The target was a CBS domain-containing protein from Microcoleaceae, a family of cyanobacteria, and the sequence used here may represent just one domain of it. The binding site spanned helical stretches and neighboring loops, where acidic side chains lay alongside hydrophobic ones.

Target sequence: MSTTIYDNQHLLEQAIDLKPPVLPPDTPLKVAIAAMTEASASCVLIAFERQPIGILTERDVVEITASEIPLAGLTISEVMTQQDI

The binder was a nanobody (VHH), which started as: QVQLVESGGGLVQAGGSLRLSCAASGRTSSIKTMGWFRQAPGKEREIVGAIYWRIGRTYYADSVRGRVTISRDYAQNTVYLQMNSLKPEDTAVYYCAATDRFVDLQNLELSPDVYWGQGTQVTVSS

Modelled complex:
Amino acid sequence: MSTTIYDNQHLLEQAIDLKPPVLPPDTPLKVAIAAMTEASASCVLIAFERQPIGILTERDVVEITASEIPLAGLTISEVMTQQDI
Amino acid sequence: QVQLVESGGGLVQAGGSLRLSCAASGRTSSIKTMGWFRQAPGKEREIVGAIYWRIGRTYYADSVRGRVTISRDYAQNTVYLQMNSLKPEDTAVYYCAATDRFVDLQNLELSPDVYWGQGTQVTVSS
Repeated sequence: MSTTIYDNQHLLEQAIDLKPPVLPPDTPLKVAIAAMTEASASCVLIAFERQPIGILTERDVVEITASEIPLAGLTISEVMTQQDI
Repeated sequence: QVQLVESGGGLVQAGGSLRLSCAASGRTSSIKTMGWFRQAPGKEREIVGAIYWRIGRTYYADSVRGRVTISRDYAQNTVYLQMNSLKPEDTAVYYCAATDRFVDLQNLELSPDVYWGQGTQVTVSS
């Protein structure tokens, strides 16, 4: 392992700058969670016909899991926070 | 800030039916869970039932199971409680509750961020 302090700070800045995934509303929740993990993002954005319509956060996912709501069969439109006007 | 306003309470004969409404206003876009509670005089408030607002899964307390149905109207930000086969023991003030959290439905009142309505009286005469 030869990463220096400078290299670690650069990697951290790239992670912070990563844009959240933008997904259609019928995306299965499990797929959205995987996309969130792959992007190192704390949320996903939901868009329909190029219009942003909502957001799903890591906190939402934790709460769903802790409440033992089955993930199978859920779409992100069913669990998202809907965008106000 | 979310405001909840219950309506539809009143006097009904035993065996009758009544539909309560709870209209939500304010910052309603983040609501995840809603429910109905009731409190009879001198008794503790108890859950009647709850629903995950968009998911649609419901929970009903054993004392009312089979006699009540929770539904919702997205356009009006309103949740309903349809009560059938009413009994004198159903007499209580009925409260609507909402939270921005996904919580176990039967434990909705334990959520840290619960909004409550002012209540509507239901009286069931024998």

Residues are numbered sequentially along each chain, not by an antibody numbering scheme. All structures and effects on binding described here were computed, and none has been tested by experiment. Each variant was built on the best design so far, the incumbent, and compared with it.

Y52G removed the side chain of the binder's Tyr52, a CDR2 residue that rested against the target's Ile69. Once it was introduced, the nanobody became a far weaker binder in the prediction, and Tyr52 stayed. No reliable pose emerged, so there were no new contacts to read. The ring probably helped seat CDR2 on the target, although a flexible glycine could also have unsettled the loop itself.

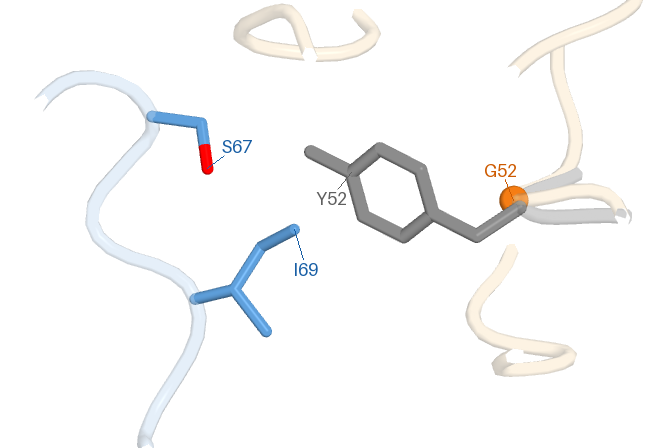
Y52G near Ser67 and Ile69, with the old side chain in gray, the new residue in orange and the target's residues in blue. The close-ups each come from a single predicted structure, whose polar contacts are dashed; only those that persist from model to model count as bonds in the text.

D104K reversed a charge in CDR3, where the binder's Asp104 hydrogen-bonded through its backbone to the target's Ser67. The substitution improved predicted affinity, and this variant became the incumbent. Lys104 kept the backbone bond, lay against the target's Ser67 and Glu68, and formed a salt bridge with Glu68. Next door, the binder's Val103 gained its own backbone bond to Ser67. A long, positive side chain likely suited this acidic spot better than a short, negative one.

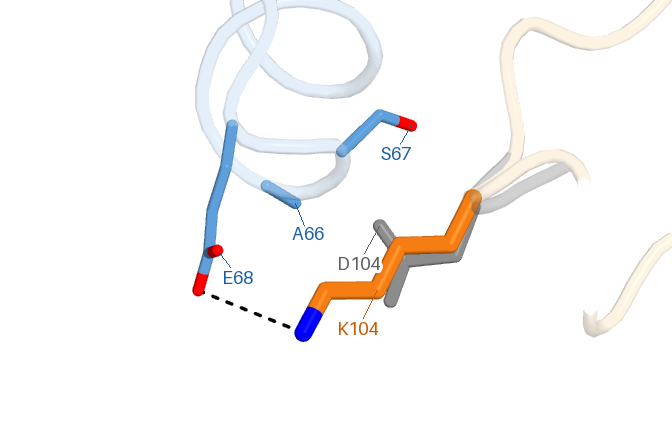
D104K beside the target's Ala66, Ser67 and Glu68.

R54K changed a CDR2 arginine that leaned on the target's Glu78 and hydrogen-bonded to Gln82 and the backbone of Ser77. The thing to know about it is that it left the modeled interaction about as strong as before, so Arg54 remained. Lysine lost the Ser77 bond but touched Glu78 and Gln82 and still bonded to the latter. The link to Ser77 seemed dispensable.

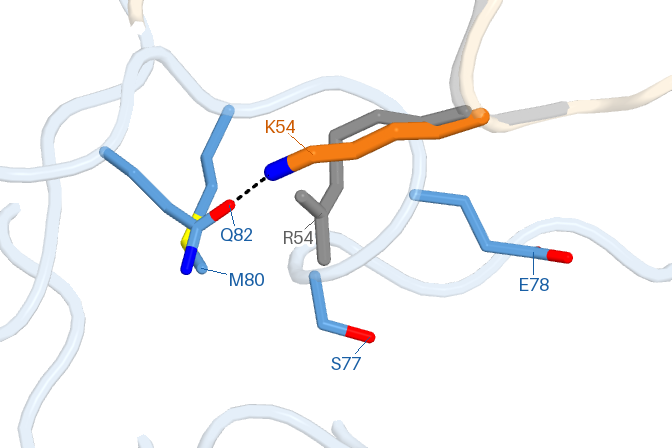
R54K with the target's Ser77, Glu78, Met80 and Gln82.

R101H replaced a CDR3 arginine that packed against the target's Glu63 and formed a salt bridge with it, while also sitting close to the target's Arg59. Predicted binding rose, and His101 joined Lys104 in the incumbent. The histidine still lay against Glu63, now with a hydrogen bond, and the close pairing of positive charges was gone. Being shorter and mostly neutral, it plausibly satisfied the glutamate without being repelled by Arg59.

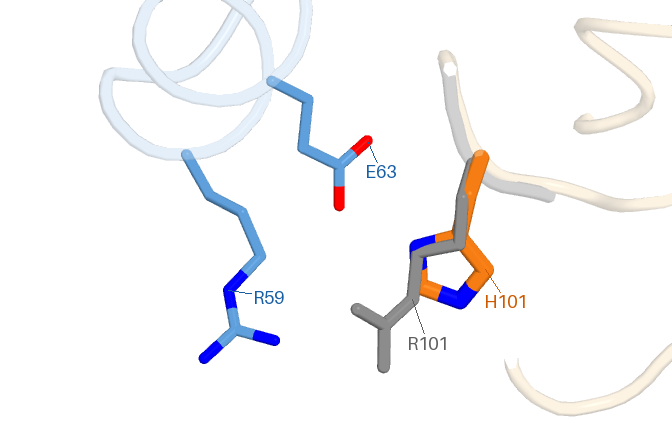
R101H next to the target's Arg59 and Glu63.

R57S shortened a CDR2 side chain that only grazed the target's Ile69, Pro70, Ala72 and Leu74. The binder bearing it was predicted to stick about as well as the incumbent, and the substitution was not kept. Serine made no lasting contact with the target, which suggested that the arginine's glancing touches had been worth little.

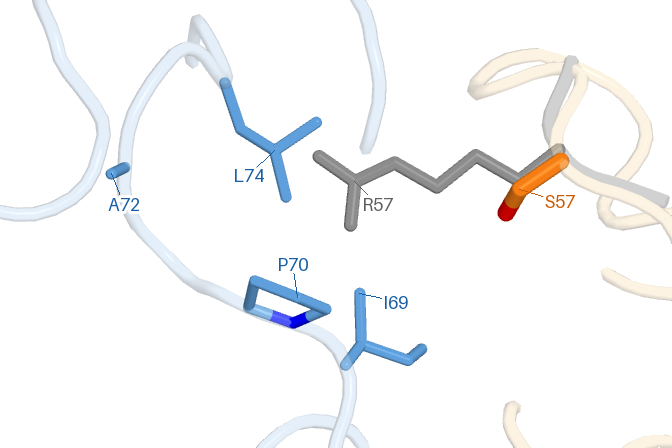
R57S and the target's Ile69, Pro70, Ala72 and Leu74.

Y52H put a smaller, more polar ring in place of the binder's tyrosine on target Ile69. What this did to computed binding was reduce it, so the incumbent stood. His52 still touched Ile69, but it presumably offered that greasy side chain a poorer surface than tyrosine had.

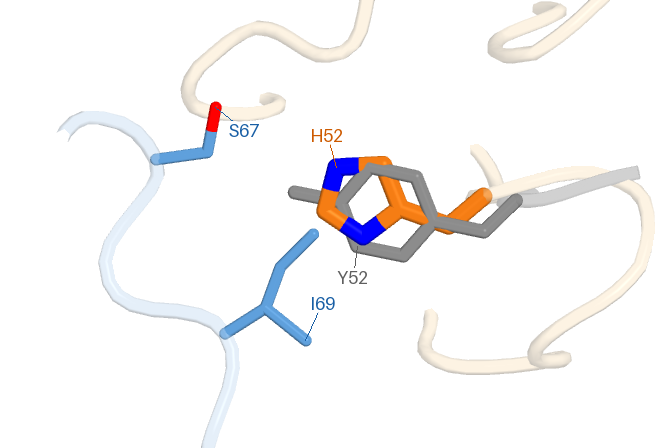
Y52H by the target's Ser67 and Ile69.

F102Y added a hydroxyl to the binder's Phe102. This CDR3 residue nestled among the target's Glu63, Ile64, Ile69 and Val79, while its backbone hydrogen-bonded to Glu63 and Ser67. With the substitution in place, the nanobody became a weaker predicted binder, and Phe102 was retained. Tyrosine kept all those contacts and even added a hydrogen bond to the backbone of Val79, so the contacts alone did not explain the loss. Burying a hydroxyl in a largely hydrophobic pocket may have cost more than the new bond repaid.

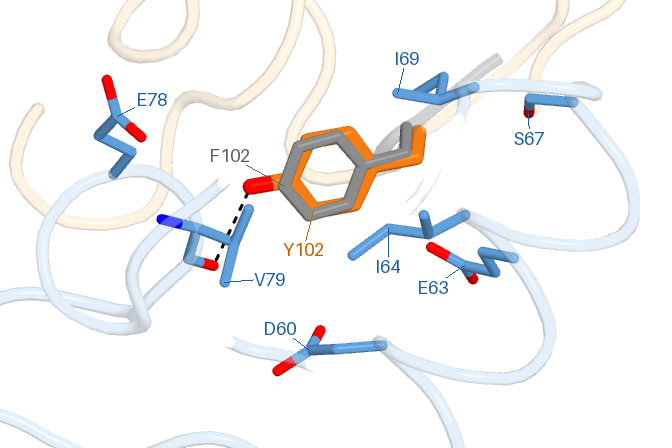
F102Y among target residues including Glu63, Ile64, Ser67, Ile69 and Val79.

F102L swapped the same ring, with its grip on that pocket, for a branched aliphatic side chain. It sharply weakened predicted affinity and was discarded. Leu102 reached only the target's Ile64 and Val79, and binder residues 102 to 104 lost their backbone bonds to the target. Elsewhere, the binder's Arg27 gained a salt bridge to target Asp84 and its Lys32 bonded to the backbone of Val79, without making up the difference. The phenyl ring appeared to hold CDR3 where its backbone could engage.

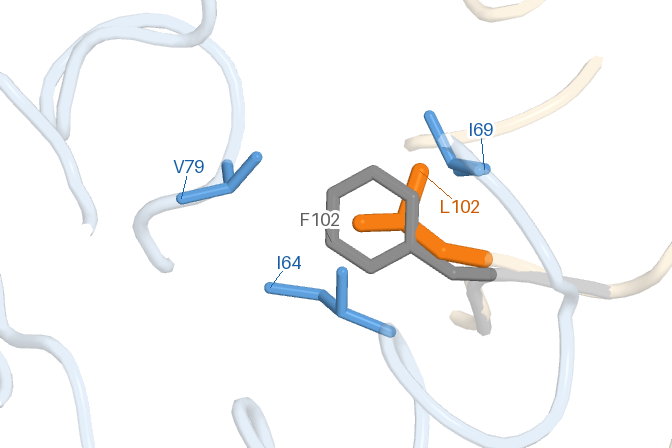
F102L with the target's Ile64, Ile69 and Val79, the old binder superimposed on the new pose.

R54N took both length and charge from the binder's Arg54, which had touched target Glu78 and bonded to Ser77 and Gln82. The modeled interaction was essentially unaffected, and the incumbent held. Asparagine kept only the contact with Glu78. Taken with the lysine result, this implied that neither the charge nor the hydrogen bonds here contributed much.

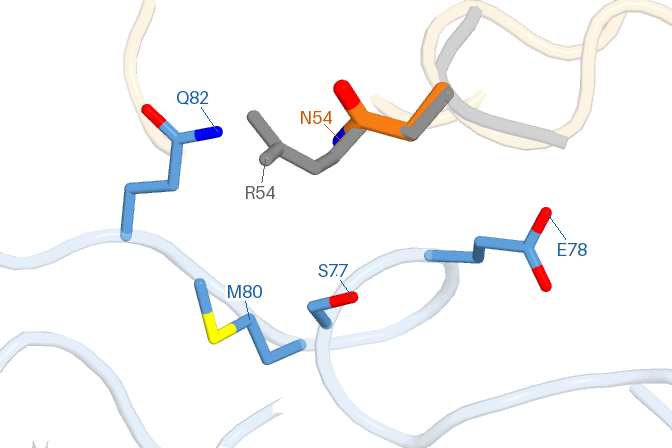
R54N near the target's Ser77, Glu78, Met80 and Gln82.

R57M offered a hydrophobic replacement for the binder arginine that skimmed the target around Ile69 and Pro70. Predicted binding stayed level, so Arg57 remained. Methionine settled against Pro70, but a small contact at the rim of the interface apparently added little.

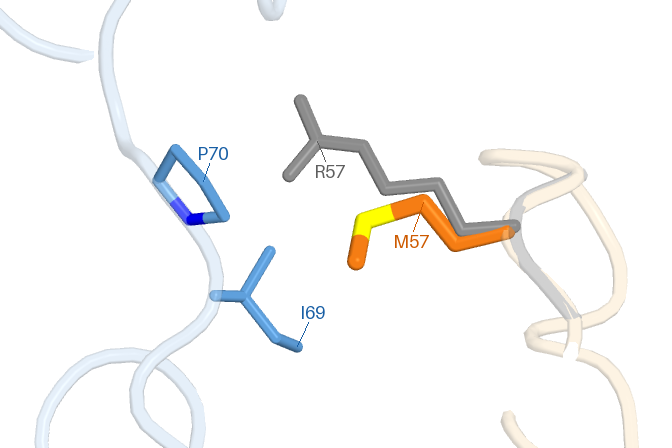
R57M beside the target's Ile69 and Pro70, with the old binder overlaid on the new pose.

V103S made a small polar residue of the binder's Val103, whose contact with the target was a backbone bond to Ser67. The resulting binder was expected to stick less well than the incumbent and was set aside. Ser103 kept that bond, but neighboring Phe102 lost its own to Ser67. Valine's branched side chain restricts backbone motion, so it may have helped by holding CDR3 in shape.

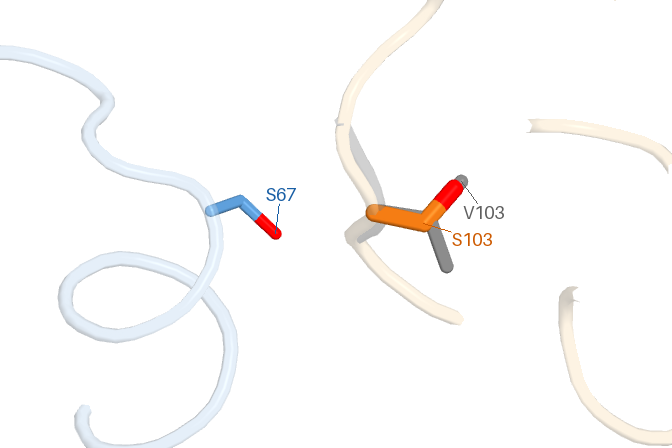
V103S and the target's Ser67.

S29G trimmed a CDR1 serine that hydrogen-bonded to the target's Asp84 and paired backbone to backbone with Gln82. Its effect on computed binding was to improve it, and Gly29 entered the incumbent alongside His101 and Lys104. Glycine kept the Gln82 pairing and gave up the Asp84 bond, so no new contact accounted for the gain. Perhaps having no side chain let the backbones meet with less strain.

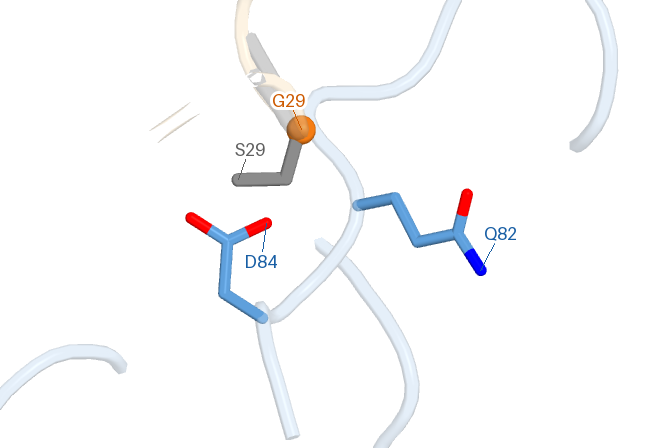
S29G with the target's Gln82 and Asp84, the old binder laid over the new pose.

G29R placed a long, positive side chain on that glycine, whose backbone paired with target Gln82. Once it was in, the nanobody became a weaker binder in the model, and Gly29 stayed. Arg29 touched Gln82 and formed a salt bridge with Asp84, and the binder's Arg54 regained a bond to the backbone of Ser77. The backbone pairing with Gln82 disappeared, however, and it seemed to matter more than these additions.

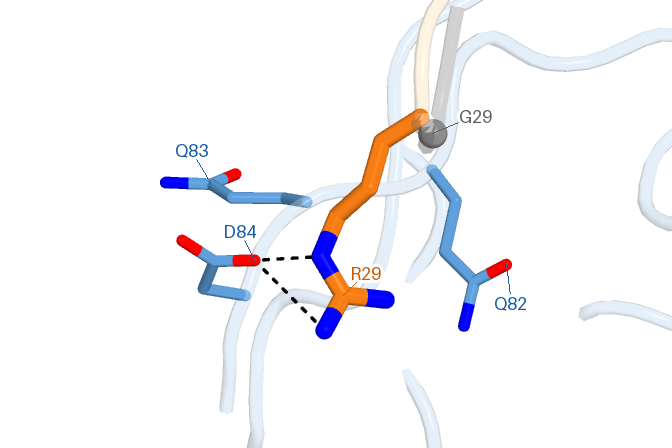
R29 in the G29R variant, with the target's Gln82, Gln83 and Asp84.

G29V gave the same Gln82-bonded position a compact hydrophobic side chain. This lowered predicted affinity and was not adopted. Valine lay against the target's Gln82 and Asp84, and the bond from Arg54 to Ser77 returned, but the backbone pairing was again missing. That pointed to bulk, more than charge, as the difficulty.

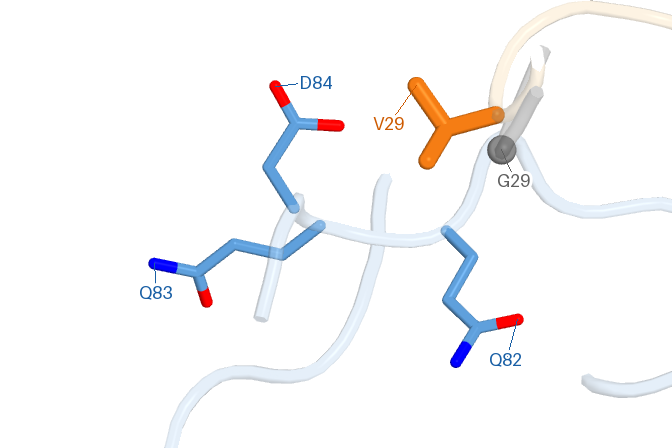
G29V by the target's Gln82, Gln83 and Asp84.

G26Y put a large ring on another CDR1 glycine, one with no persistent target contact. It left the strength of the modeled interaction alone, and Gly26 was kept. Tyrosine found no stable contact either, so the position was probably too far from the target to matter.

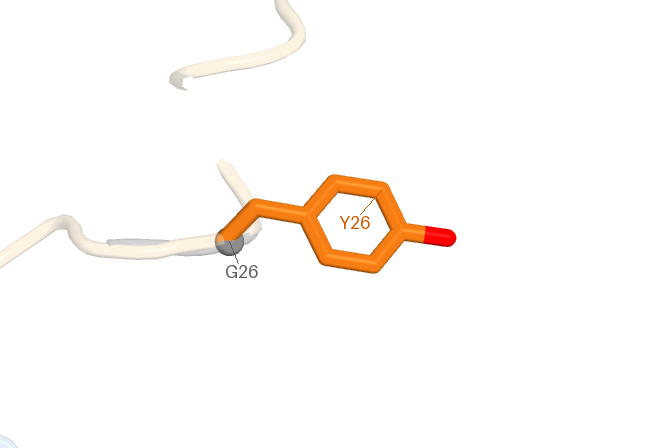
G26Y, with no target residue near enough to be drawn.

G29H brought a polar ring to the binder glycine that paired with target Gln82. Predicted binding dropped, leaving the incumbent unchanged. His29 touched only Asp84, and once again Arg54 bonded to Ser77 while the Gln82 pairing was lost. Arginine, valine and histidine differ widely in chemistry, so their shared effect suggested a lack of room for close backbone contact.

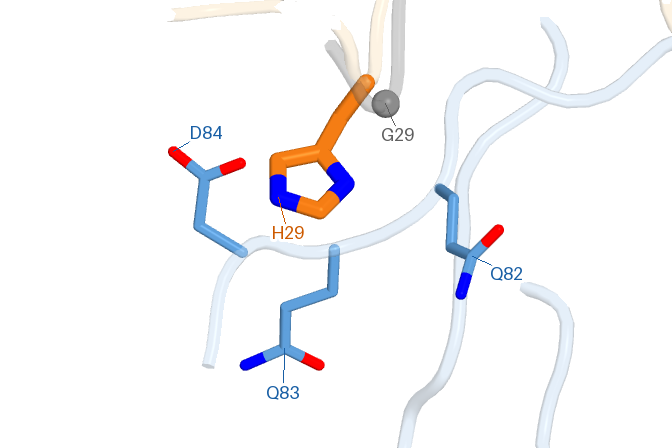
G29H alongside the target's Gln82, Gln83 and Asp84.

F102V shrank the binder side chain lodged among the target's Glu63, Ile64, Ile69 and Val79. This binder was predicted to stick far less well than the incumbent, and Phe102 stayed. Valine kept its contacts with Glu63 and Ile64 but fell short of Ile69 and Val79, and residues 102 to 104 all lost their backbone bonds to Ser67. The binder's Lys32 picked up contacts with Val79, with no rescue. As with leucine, an underfilled pocket likely loosened the whole CDR3 segment.

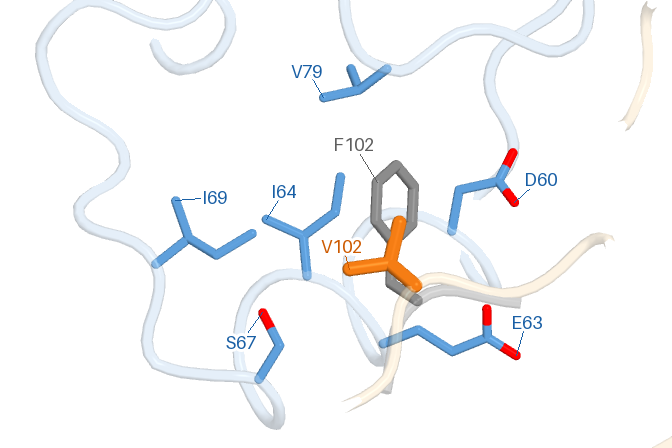
F102V amid target residues including Glu63, Ile64, Ser67, Ile69 and Val79.

Y52L exchanged the binder's aromatic ring on target Ile69 for an aliphatic side chain. The variant reduced computed binding and was passed over. Leu52 still touched Ile69, so the contacts gave no clear explanation. Since glycine and histidine had also fallen short, tyrosine's broad ring probably mattered more than hydrophobicity or aromaticity alone.

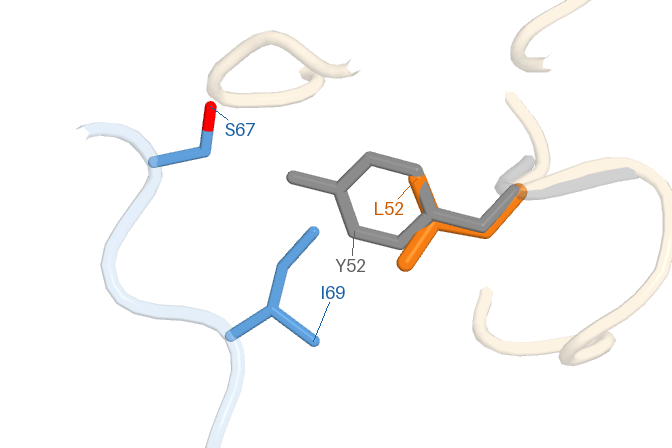
Y52L near the target's Ser67 and Ile69.

The best design overall carried S29G+R101H+D104K. It was predicted to bind far better than the starting nanobody, and its interface was modeled with confidence.

Final sequence: QVQLVESGGGLVQAGGSLRLSCAASGRTGSIKTMGWFRQAPGKEREIVGAIYWRIGRTYYADSVRGRVTISRDYAQNTVYLQMNSLKPEDTAVYYCAATDHFVKLQNLELSPDVYWGQGTQVTVSS

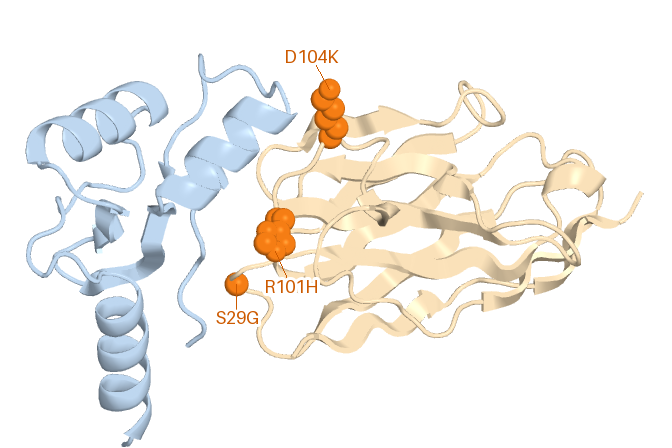
The final complex, with the target in pale blue, the binder in pale orange and the positions changed from the start shown as orange spheres.

The predictions favored a binder anchored by CDR3, with phenylalanine at 102 filling the pocket of the target's Glu63, Ile64, Ile69 and Val79, and the backbone of residues 102 to 104 bonded to Ser67. Around that anchor, they preferred valine at 103, a positive lysine at 104 facing Glu68, and histidine at 101, which engaged Glu63 without putting a full positive charge beside Arg59. In CDR2 they favored tyrosine at 52 on Ile69. The binder's Ile55 also covered the target's Ile69, Leu74, Glu78 and Val79, and its Lys32 bonded to Thr81, but neither was varied. In CDR1, glycine at 29 best suited the backbone pairing with Gln82.

Binder positions 26, 54 and 57 tolerated the substitutions tried, with no predicted gain. The modeling argued against smaller or hydroxyl-bearing side chains at 102, smaller ones at 52, serine at 103, an acid at 104 and bulk at 29. Wherever a new salt bridge came at the cost of backbone hydrogen bonds, the predictions favored keeping the backbone bonds.